User: The target is the Holliday junction resolvase RecU from Burkholderia, possibly a single domain of it: MSIVWKDAESEFESFFAPFGKRAHVQRLTDTAYVRGSTGRAASFKDAQPSDYIITLEGTTFYAEVKSTQSEPSFPFSMIKKSQWAAARMVTAAGGHYRFYIRRETTKRWYVVPAVVFITHTAKSIRWHEIDGYLI

The starting antibody Fv, numbered sequentially along each chain, is: VH: QVQLQQSGTELKKPGASVKISCKATGYTLTYATMEWIKQRPGHGLEWIGEIKIEDGKTNYNENFKGKATFTANTSSNTVYMQLSSLTSEDSAVYYCARFNILIGDTYWGQGTLVTVSA VL: DIVMTQSQKFMSTSVGDRVSVTCKASQNIFGSGAWYQEKPGQSPKTLIYSGIERSSGVPDRFTGSASGTDFTLTITNVQSEDLAEYFCQQRRYGPPTFGGGTKLEIK

Co-folded model of the target and the binder:
């Protein structure tokens, strides 16, 4: 049986399975707005900073998963306002924020530190400009 | 903690070959590239090449093609580098290193001294 | 091959100082730089990877920065244990290449 990874997030999660207890993969999901028994909101729907928080071999980082058919560039329009804000704040605090991007035309992945995108001056980045992050 | 343990010091004569081992303990090497680096006194660091332990794929620095050969034993999490046709220019400390392709960080082994003399 | 140039082979500083070790790539490496520390009698240890990311367990007084082809390792509040040789590296283009090293002496 061959595994067909149609969903980029499912393939992304599979990268960490071989690490067993040395990896912790926590998917972040939006909290639905819910009224409590007293009529007060019990939770809030807030944009999450990324799709995941991951600890791998002692390093904890935010991981955002993207995929696109776009050529010859990855368009920054794929990054939500909340994700930009989180990436900038985490990086400024000395933390780690990474984009895991599946290029759908090749099915290859890039692991790109947020600083690469934050410091890039165009509205997109060409795939060859991030080939050093190809996994 | 990732630990890379290399085989011990080698004393060789010109024309011989040597095989250095690098064993990762306590961790799986999936999504890791095992690298080899040469350090000669006064000559800095040179990347020799890399091997992926899970599929055995190699990539060699052109300057070391024909000199270095990598192999791997997946079941023991061990990679090997063989250096052939040794000359005095091959006298160096050789490091293995684990490059984690999911993060981009590198961990270094303790080094293996190879001395080639007549 | 990409040449990584560390123009200062030796630097001297004092405990508590700020020091910057510089490295220049022969062409744009798109942030794919790293910094390694080699203390006397020890193997190299990664300080900075992917241009600015600090390796686990590295004190926050070590900071990497990159602008185009220029890469800098800044050490604030220098400590006596920072006596080492520092190497930059690029990984953008094969083969990965290292700078020639900068030996930092602590007075």
């Amino acid at each position: 049986m061959s595994i067909v990874w149609k969903d980029a997030e499912s393939e992304f999660e599979s990268f960490f399975a071989p690490f067993g207890k040395r990896a912790h993969v926590q998917r972040l999901t939006d909290t639905a707005y819910v009224r409590g028994s007293t009529g007060r909101a019990a939770s809030f729907k807030d944009a999450q900073p990324s799709d995941y928080i991951i600890t791998l071999e002692g390093t904890t980082f935010y991981a955002e998963v993207k995929s696109t058919q776009s050529e010859p560039s990855f368009p920054f329009s794929m990054i939500k306002k909340s994700q930009w804000a989180a990436a900038r704040m985490v990086t400024a605090a000395g933390g780690h924020y990474r984009f895991y991007i599946r290029r759908e035309t090749t099915k290859r992945w890039y692991v790109v530190p947020a600083v690469v995108f934050i410091t890039h001056t165009a509205k997109s980045i060409r795939w060859h400009e991030i080939d050093g992050y190809l996994i | 903690q990732v630990q890379l343990q290399q085989s011990g010091t080698e004393l060789k004569k010109p024309g011989a070959s040597v095989k250095i081992s690098c064993k990762a303990t306590g961790y799986t090497l999936t999504y890791a590239t095992m690298e080899w680096i040469k350090q000669r006194p006064g000559h800095g660091l040179e990347w020799i090449g890399e091997i992926k332990i899970e599929d055995g794929k190699t990539n060699y620095n052109e300057n070391f093609k024909g000199k270095a050969t990598f192999t791997a034993n997946t079941s023991s999490n061990t990679v090997y580098m063989q250096l052939s046709s040794l000359t005095s220019e091959d006298s160096a400390v050789y490091y293995c290193a684990r490059f984690n392709i999911l993060i981009g960080d590198t961990y270094w082994g303790q080094g293996t001294l190879v001395t080639v003399s007549a | 091959d990409i040449v990584m140039t560390q123009s200062q082979k030796f630097m001297s500083t004092s405990v508590g100082d700020r020091v910057s070790v510089t490295c220049k790539a022969s062409q744009n490496i798109f942030g794919s730089g790293a910094w390694y520390q080699e203390k006397p009698g020890q193997s190299p240890k990664t300080l900075i990877y992917s241009g600015i990311e600090r390796s686990s367990g590295v004190p926050d007084r070590f900071t990497g920065s990159a602008s185009g082809t220029d890469f800098t390792l800044t050490i604030t509040n220098v400590q006596s244990e920072d006596l080492a040789e520092y190497f930059c590296q690029q990984r953008r283009y094969g083969p990965p290449t290292f700078g020639g090293g900068t030996k930092l002496e602590i007075k």

Model: The structures and binding changes described here are computational predictions, not experimental observations.

User: What happens in the first round, with VH G104H and VL G31L/R92H?

Model: The variant is predicted to bind better and becomes the reference. VH H104 rests against target V111 and Y133, where glycine has no lasting contact. VL L31 keeps the backbone hydrogen bond to target Y133 and adds nonpolar contact with V116. VL H92 retains the arginine's contacts with target H128 and D131, while also touching E129 and hydrogen bonding to the G132 backbone.

Elsewhere, VH G26 and Y27 lose contact with target R22 and E57, respectively. Covering more surface probably outweighs those losses, though no single substitution can take the credit.

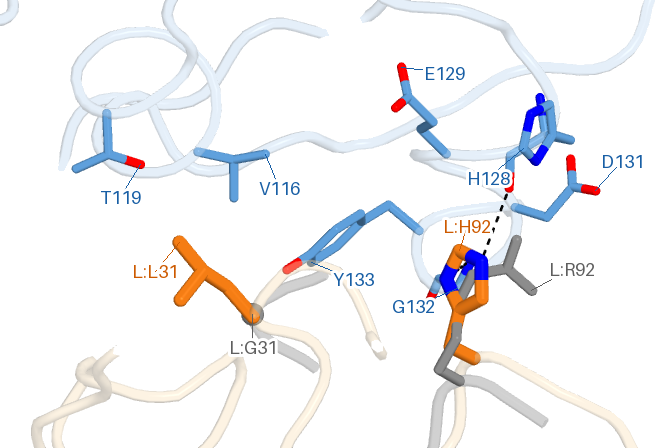
VL G31L/R92H near target V116, H128, G132 and Y133, with old side chains gray, new ones orange and target residues blue. Here and below, any dashes link polar atoms that lie close in one sampled model; a bond that most other predictions lack is treated as absent in the text.

User: What does VL S32N do?

Model: Computed binding goes up, so the substitution is kept. Like serine, asparagine lies against target Y133 and makes a backbone hydrogen bond to it. Its longer amide side chain also reaches the backbone of target G132, a hydrogen bond that may explain the gain. Nearby, VL L31 picks up target T119, while VL H92 stops touching target E129.

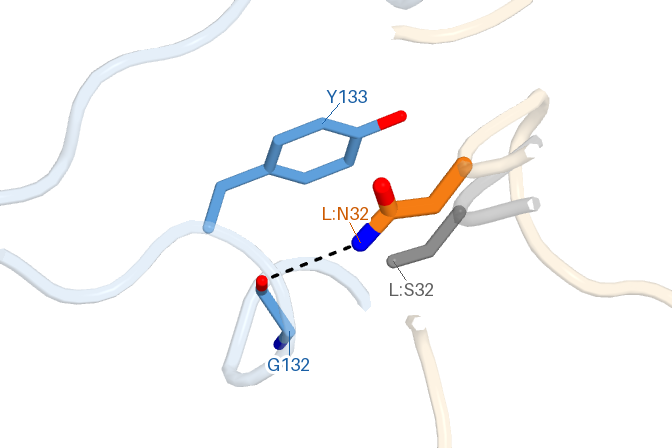
VL S32N beside target G132 and Y133.

User: How about VL S56R?

Model: It is predicted to bind about as well as the reference, which keeps its serine. That serine only grazes target G58 and T59, whereas arginine leans on G58 and hydrogen bonds to the E57 backbone. The cost of ordering a long, flexible side chain may cancel the benefit.

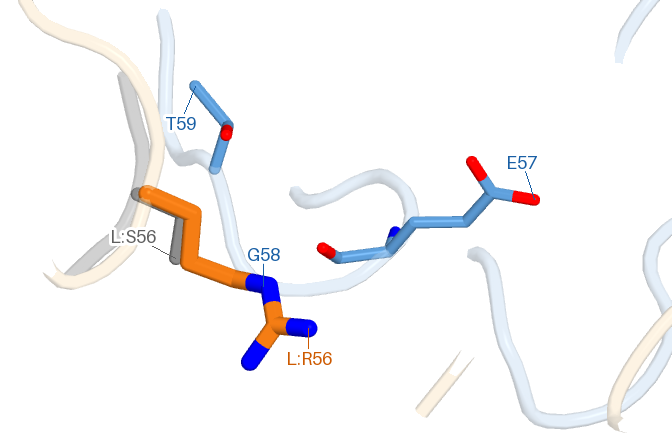
VL S56R with target E57, G58 and T59.

User: And VH N100S?

Model: Computed binding holds steady, and the reference stands. Asparagine merely brushes target L56 and E57, and the shorter serine has no persistent partner, so this side chain probably contributes little.

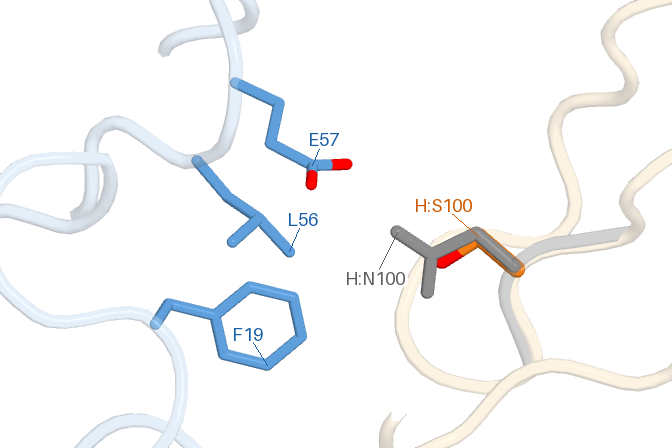
VH N100S near target F19, L56 and E57.

User: What comes of VL F30V?

Model: This design is more likely to bind, by the model, and is the new reference. Valine preserves the backbone hydrogen bond to target Y133 but gives up the ring's contact with E129. VH I103 gains a backbone hydrogen bond to target R98, while VL L31 loses target T119. A bulky nonpolar ring may be a poor neighbor for glutamate, although the contacts do not settle the cause.

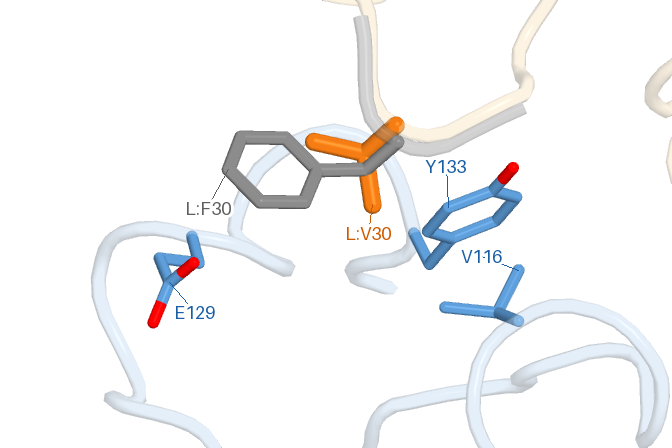
VL F30V alongside target V116, E129 and Y133.

User: How does a round combining VH I101L and VL G51A fare?

Model: Computed binding goes up, and both substitutions carry forward. VH L101 touches target I135 just as isoleucine does, and neither residue at VL 51 has a stable target contact. The differences lie elsewhere: hydrogen bonds form from VH G26 to target R22, and from VH T28 and H104 to the backbones of target P18 and V111, respectively. VH Y27 loses target R22, and VH L102 loses target I135. The loops may be settling differently, but the effects of the two substitutions cannot be separated.

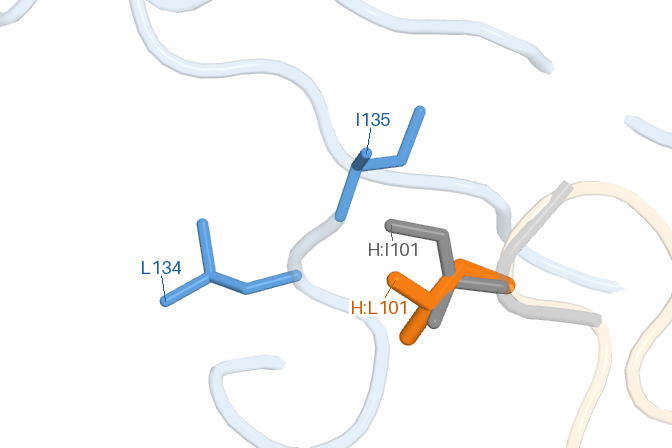
VH I101L next to target L134 and I135.

User: What about VH Y27K?

Model: By the model, it is no more or less likely to bind, so tyrosine stays. Lysine maintains contact with target E57 and adds a salt bridge, but VH T28 loses its hydrogen bond to target P18. These changes may offset each other.

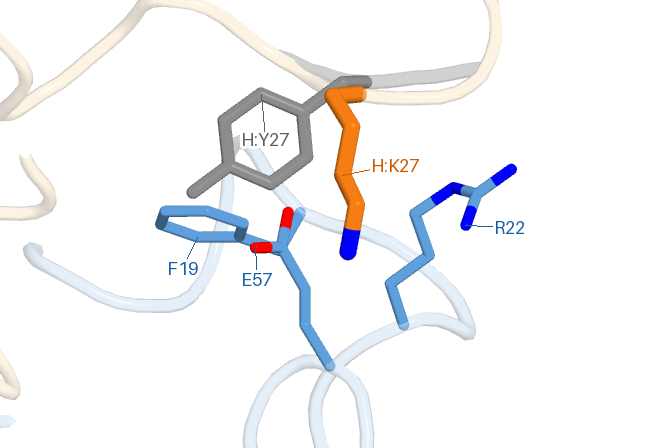
VH Y27K with target F19, R22 and E57.

User: What is the effect of VH I103W/H104L?

Model: The variant is predicted to bind far worse and is dropped. In the reference, VH I103 sits against target F61 and R98, with a backbone hydrogen bond to the latter. Tryptophan instead meets target F15, F16, F19 and L56, the patch VH L102 occupies in the reference. VH L104 touches target R98, abandoning the histidine's contacts with V111, P113 and Y133, including the hydrogen bond to V111.

This suggests a displaced loop, perhaps because tryptophan is too large and leucine's side chain cannot hydrogen bond. Either substitution, or both, could be responsible.

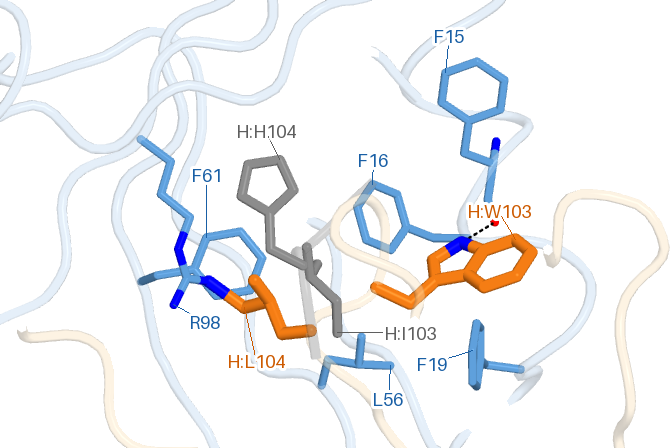
VH I103W/H104L near target F15, F16, F19, L56, F61 and R98, with the old binder superimposed on the new pose.

User: How does VL Y93R compare?

Model: Computed binding is essentially unchanged, leaving the reference in place. Tyrosine skims target H128 and E129, while arginine hydrogen bonds to the H128 backbone. Neighboring VL H92 loses contacts with target E129, I130 and G132, so the loop seems to be trading interactions.

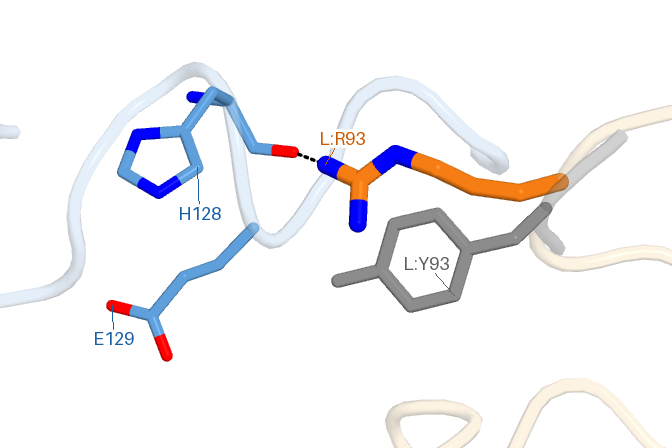
VL Y93R beside target H128 and E129.

User: And VH Y31F?

Model: It is predicted to bind about equally well and is not adopted. Both rings nestle against target F15 and I135, which suggests the hydroxyl is dispensable at this hydrophobic spot.

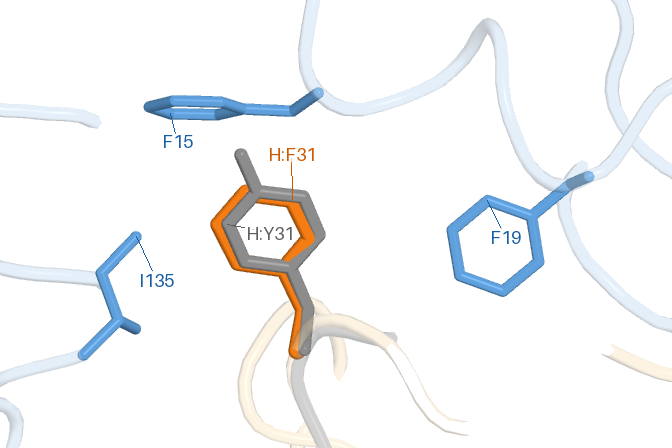
VH Y31F among target F15, F19 and I135.

User: What happens with VH Y27I plus VL E53N?

Model: The pair leaves computed binding about level, and neither is kept. VH I27 makes only glancing contact with target E57, where tyrosine rests against it. VL N53 stays against target H96 but lacks the glutamate's hydrogen bond to it and its salt bridge to target R98. Those polar bonds may earn little beyond the cost of shedding water.

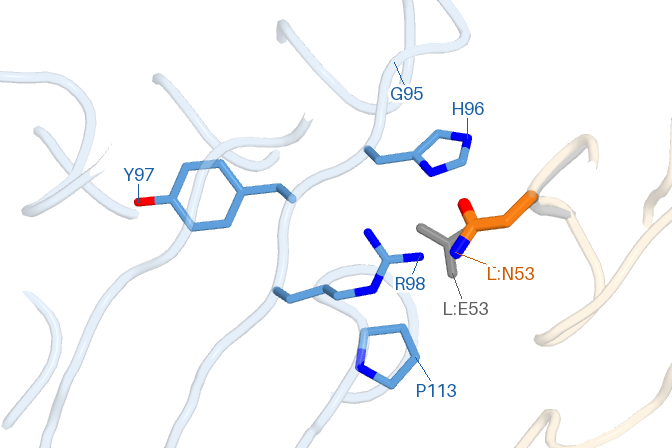
VL E53N near target H96, R98 and P113.

User: What does VL E53L do on its own?

Model: The model finds it about as likely to bind, so glutamate remains. Leucine also touches target H96 without the hydrogen bond or salt bridge, and VH H104 loses its bond to target V111 and its contact with P113. A negative charge at VL 53 appears unnecessary.

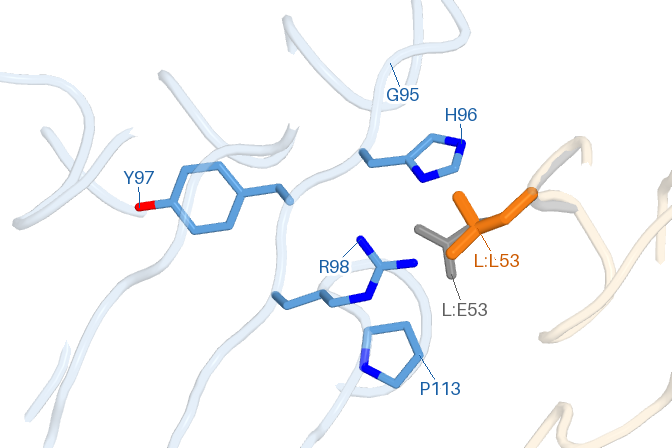
VL E53L with target H96, R98 and P113.

User: How about VH Y27R?

Model: Computed binding hardly moves, and the reference is retained. Arginine adds a salt bridge to target E57, which tyrosine only touches, but it also brings positive charge close to target R22. As with lysine, VH T28 loses its bond to target P18, so gains and costs plausibly balance.

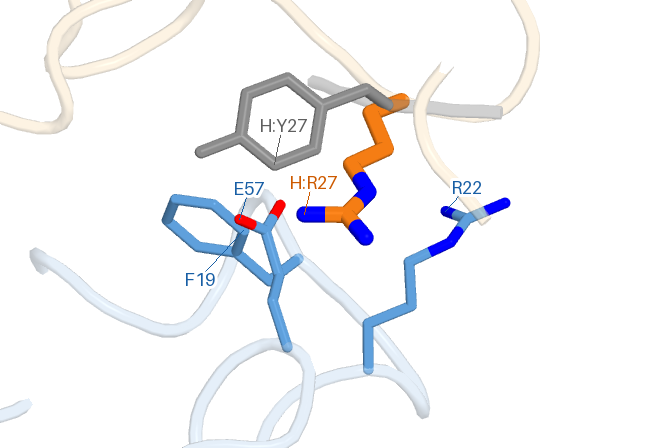
VH Y27R alongside target F19, R22 and E57.

User: What comes of VL E53D?

Model: It is predicted to bind much like the reference and is set aside. The shorter acid preserves the hydrogen bond to target H96 and the salt bridge to R98, although VH H104 and VL L31 lose some contact. Together with the asparagine and leucine results, this points to a tolerant position.

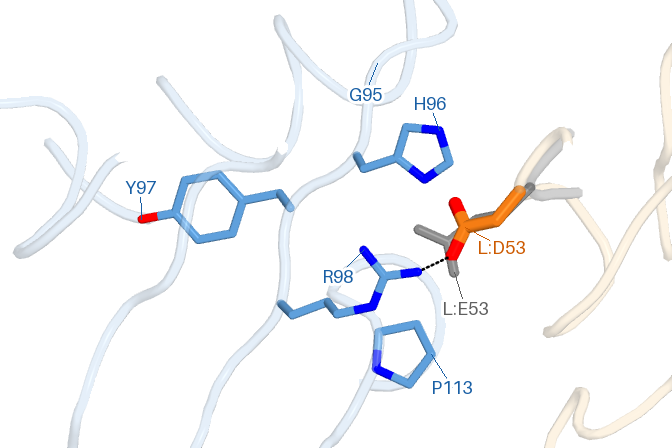
VL E53D beside target H96, R98 and P113.

User: How does the round with VH L102D and VL R91Q go?

Model: Computed binding goes down sharply, and both are discarded. The model cannot place this variant reliably, so its contacts are unknown. In the reference, VH L102 lies among target F15, F16, F19 and L56, with a backbone hydrogen bond to Y100, while VL R91 scarcely reaches target G132. Burying a charged aspartate in that greasy patch is the likelier problem, but neither substitution is tested alone.

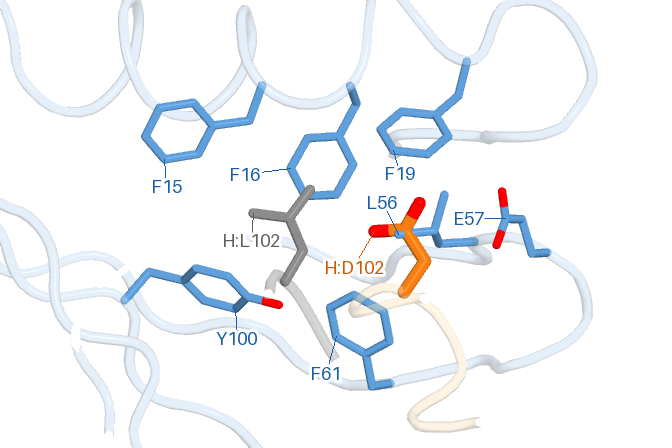
VH L102D near target F15, F16, F19, L56 and Y100, with the variant superimposed on the earlier design's pose.

User: And VH T30K?

Model: It is about equally likely to bind, by the model, so threonine stays. Both residues touch target P18. The added charge finds no partner, and VH T28 loses its hydrogen bond to that proline's backbone.

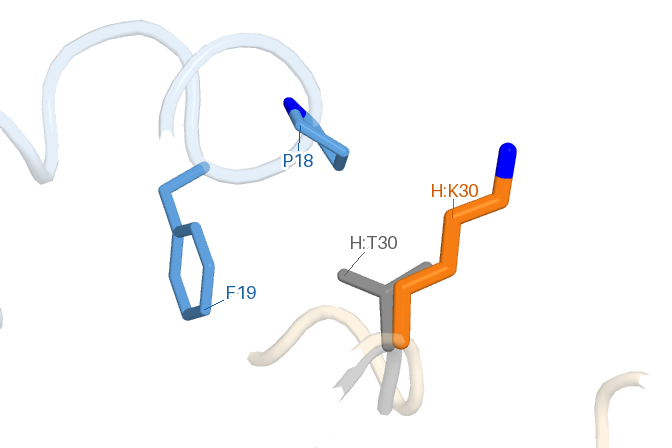
VH T30K next to target P18 and F19.

User: Which design is best overall?

Model: The reference from round six, carrying VH I101L/G104H and VL F30V/G31L/S32N/G51A/R92H, is predicted to bind far better than the start, and its interface is modelled with confidence.

Its sequence is: VH: QVQLQQSGTELKKPGASVKISCKATGYTLTYATMEWIKQRPGHGLEWIGEIKIEDGKTNYNENFKGKATFTANTSSNTVYMQLSSLTSEDSAVYYCARFNLLIHDTYWGQGTLVTVSA VL: DIVMTQSQKFMSTSVGDRVSVTCKASQNIVLNGAWYQEKPGQSPKTLIYSAIERSSGVPDRFTGSASGTDFTLTITNVQSEDLAEYFCQQRHYGPPTFGGGTKLEIK

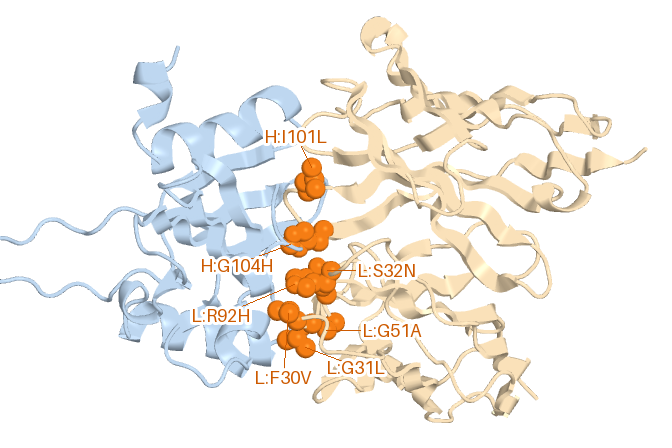
The whole final complex, with the target pale blue, the binder pale orange and side chains that differ from the start as orange spheres.

User: What does this target want from a binder?

Model: The predictions favor medium-sized aliphatic side chains at the tip of the third VH loop: L101 on target I135, L102 in the target's F15, F16, F19 and L56 patch, and I103 against target F61 and R98. Beside them, histidine at VH 104 offers both a ring and a hydrogen bond to target V111, and either aromatic tried at VH 31 suits target F15 and I135.

In VL, the favored combination is a compact V30, a nonpolar L31 against target V115, V116 and T119, and polar N32 and H92 bonding to the target backbone between E129 and Y133. The final model also retains a salt bridge from VH R98 to target E57.

Added positive charge at VH 27 or 30, or VL 56 or 93, brings no predicted gain, and VL 53 accepts varied chemistry. The changes to avoid, judging from paired substitutions, are a negative charge at VH 102 and extra bulk at VH 103 combined with loss of the histidine at VH 104.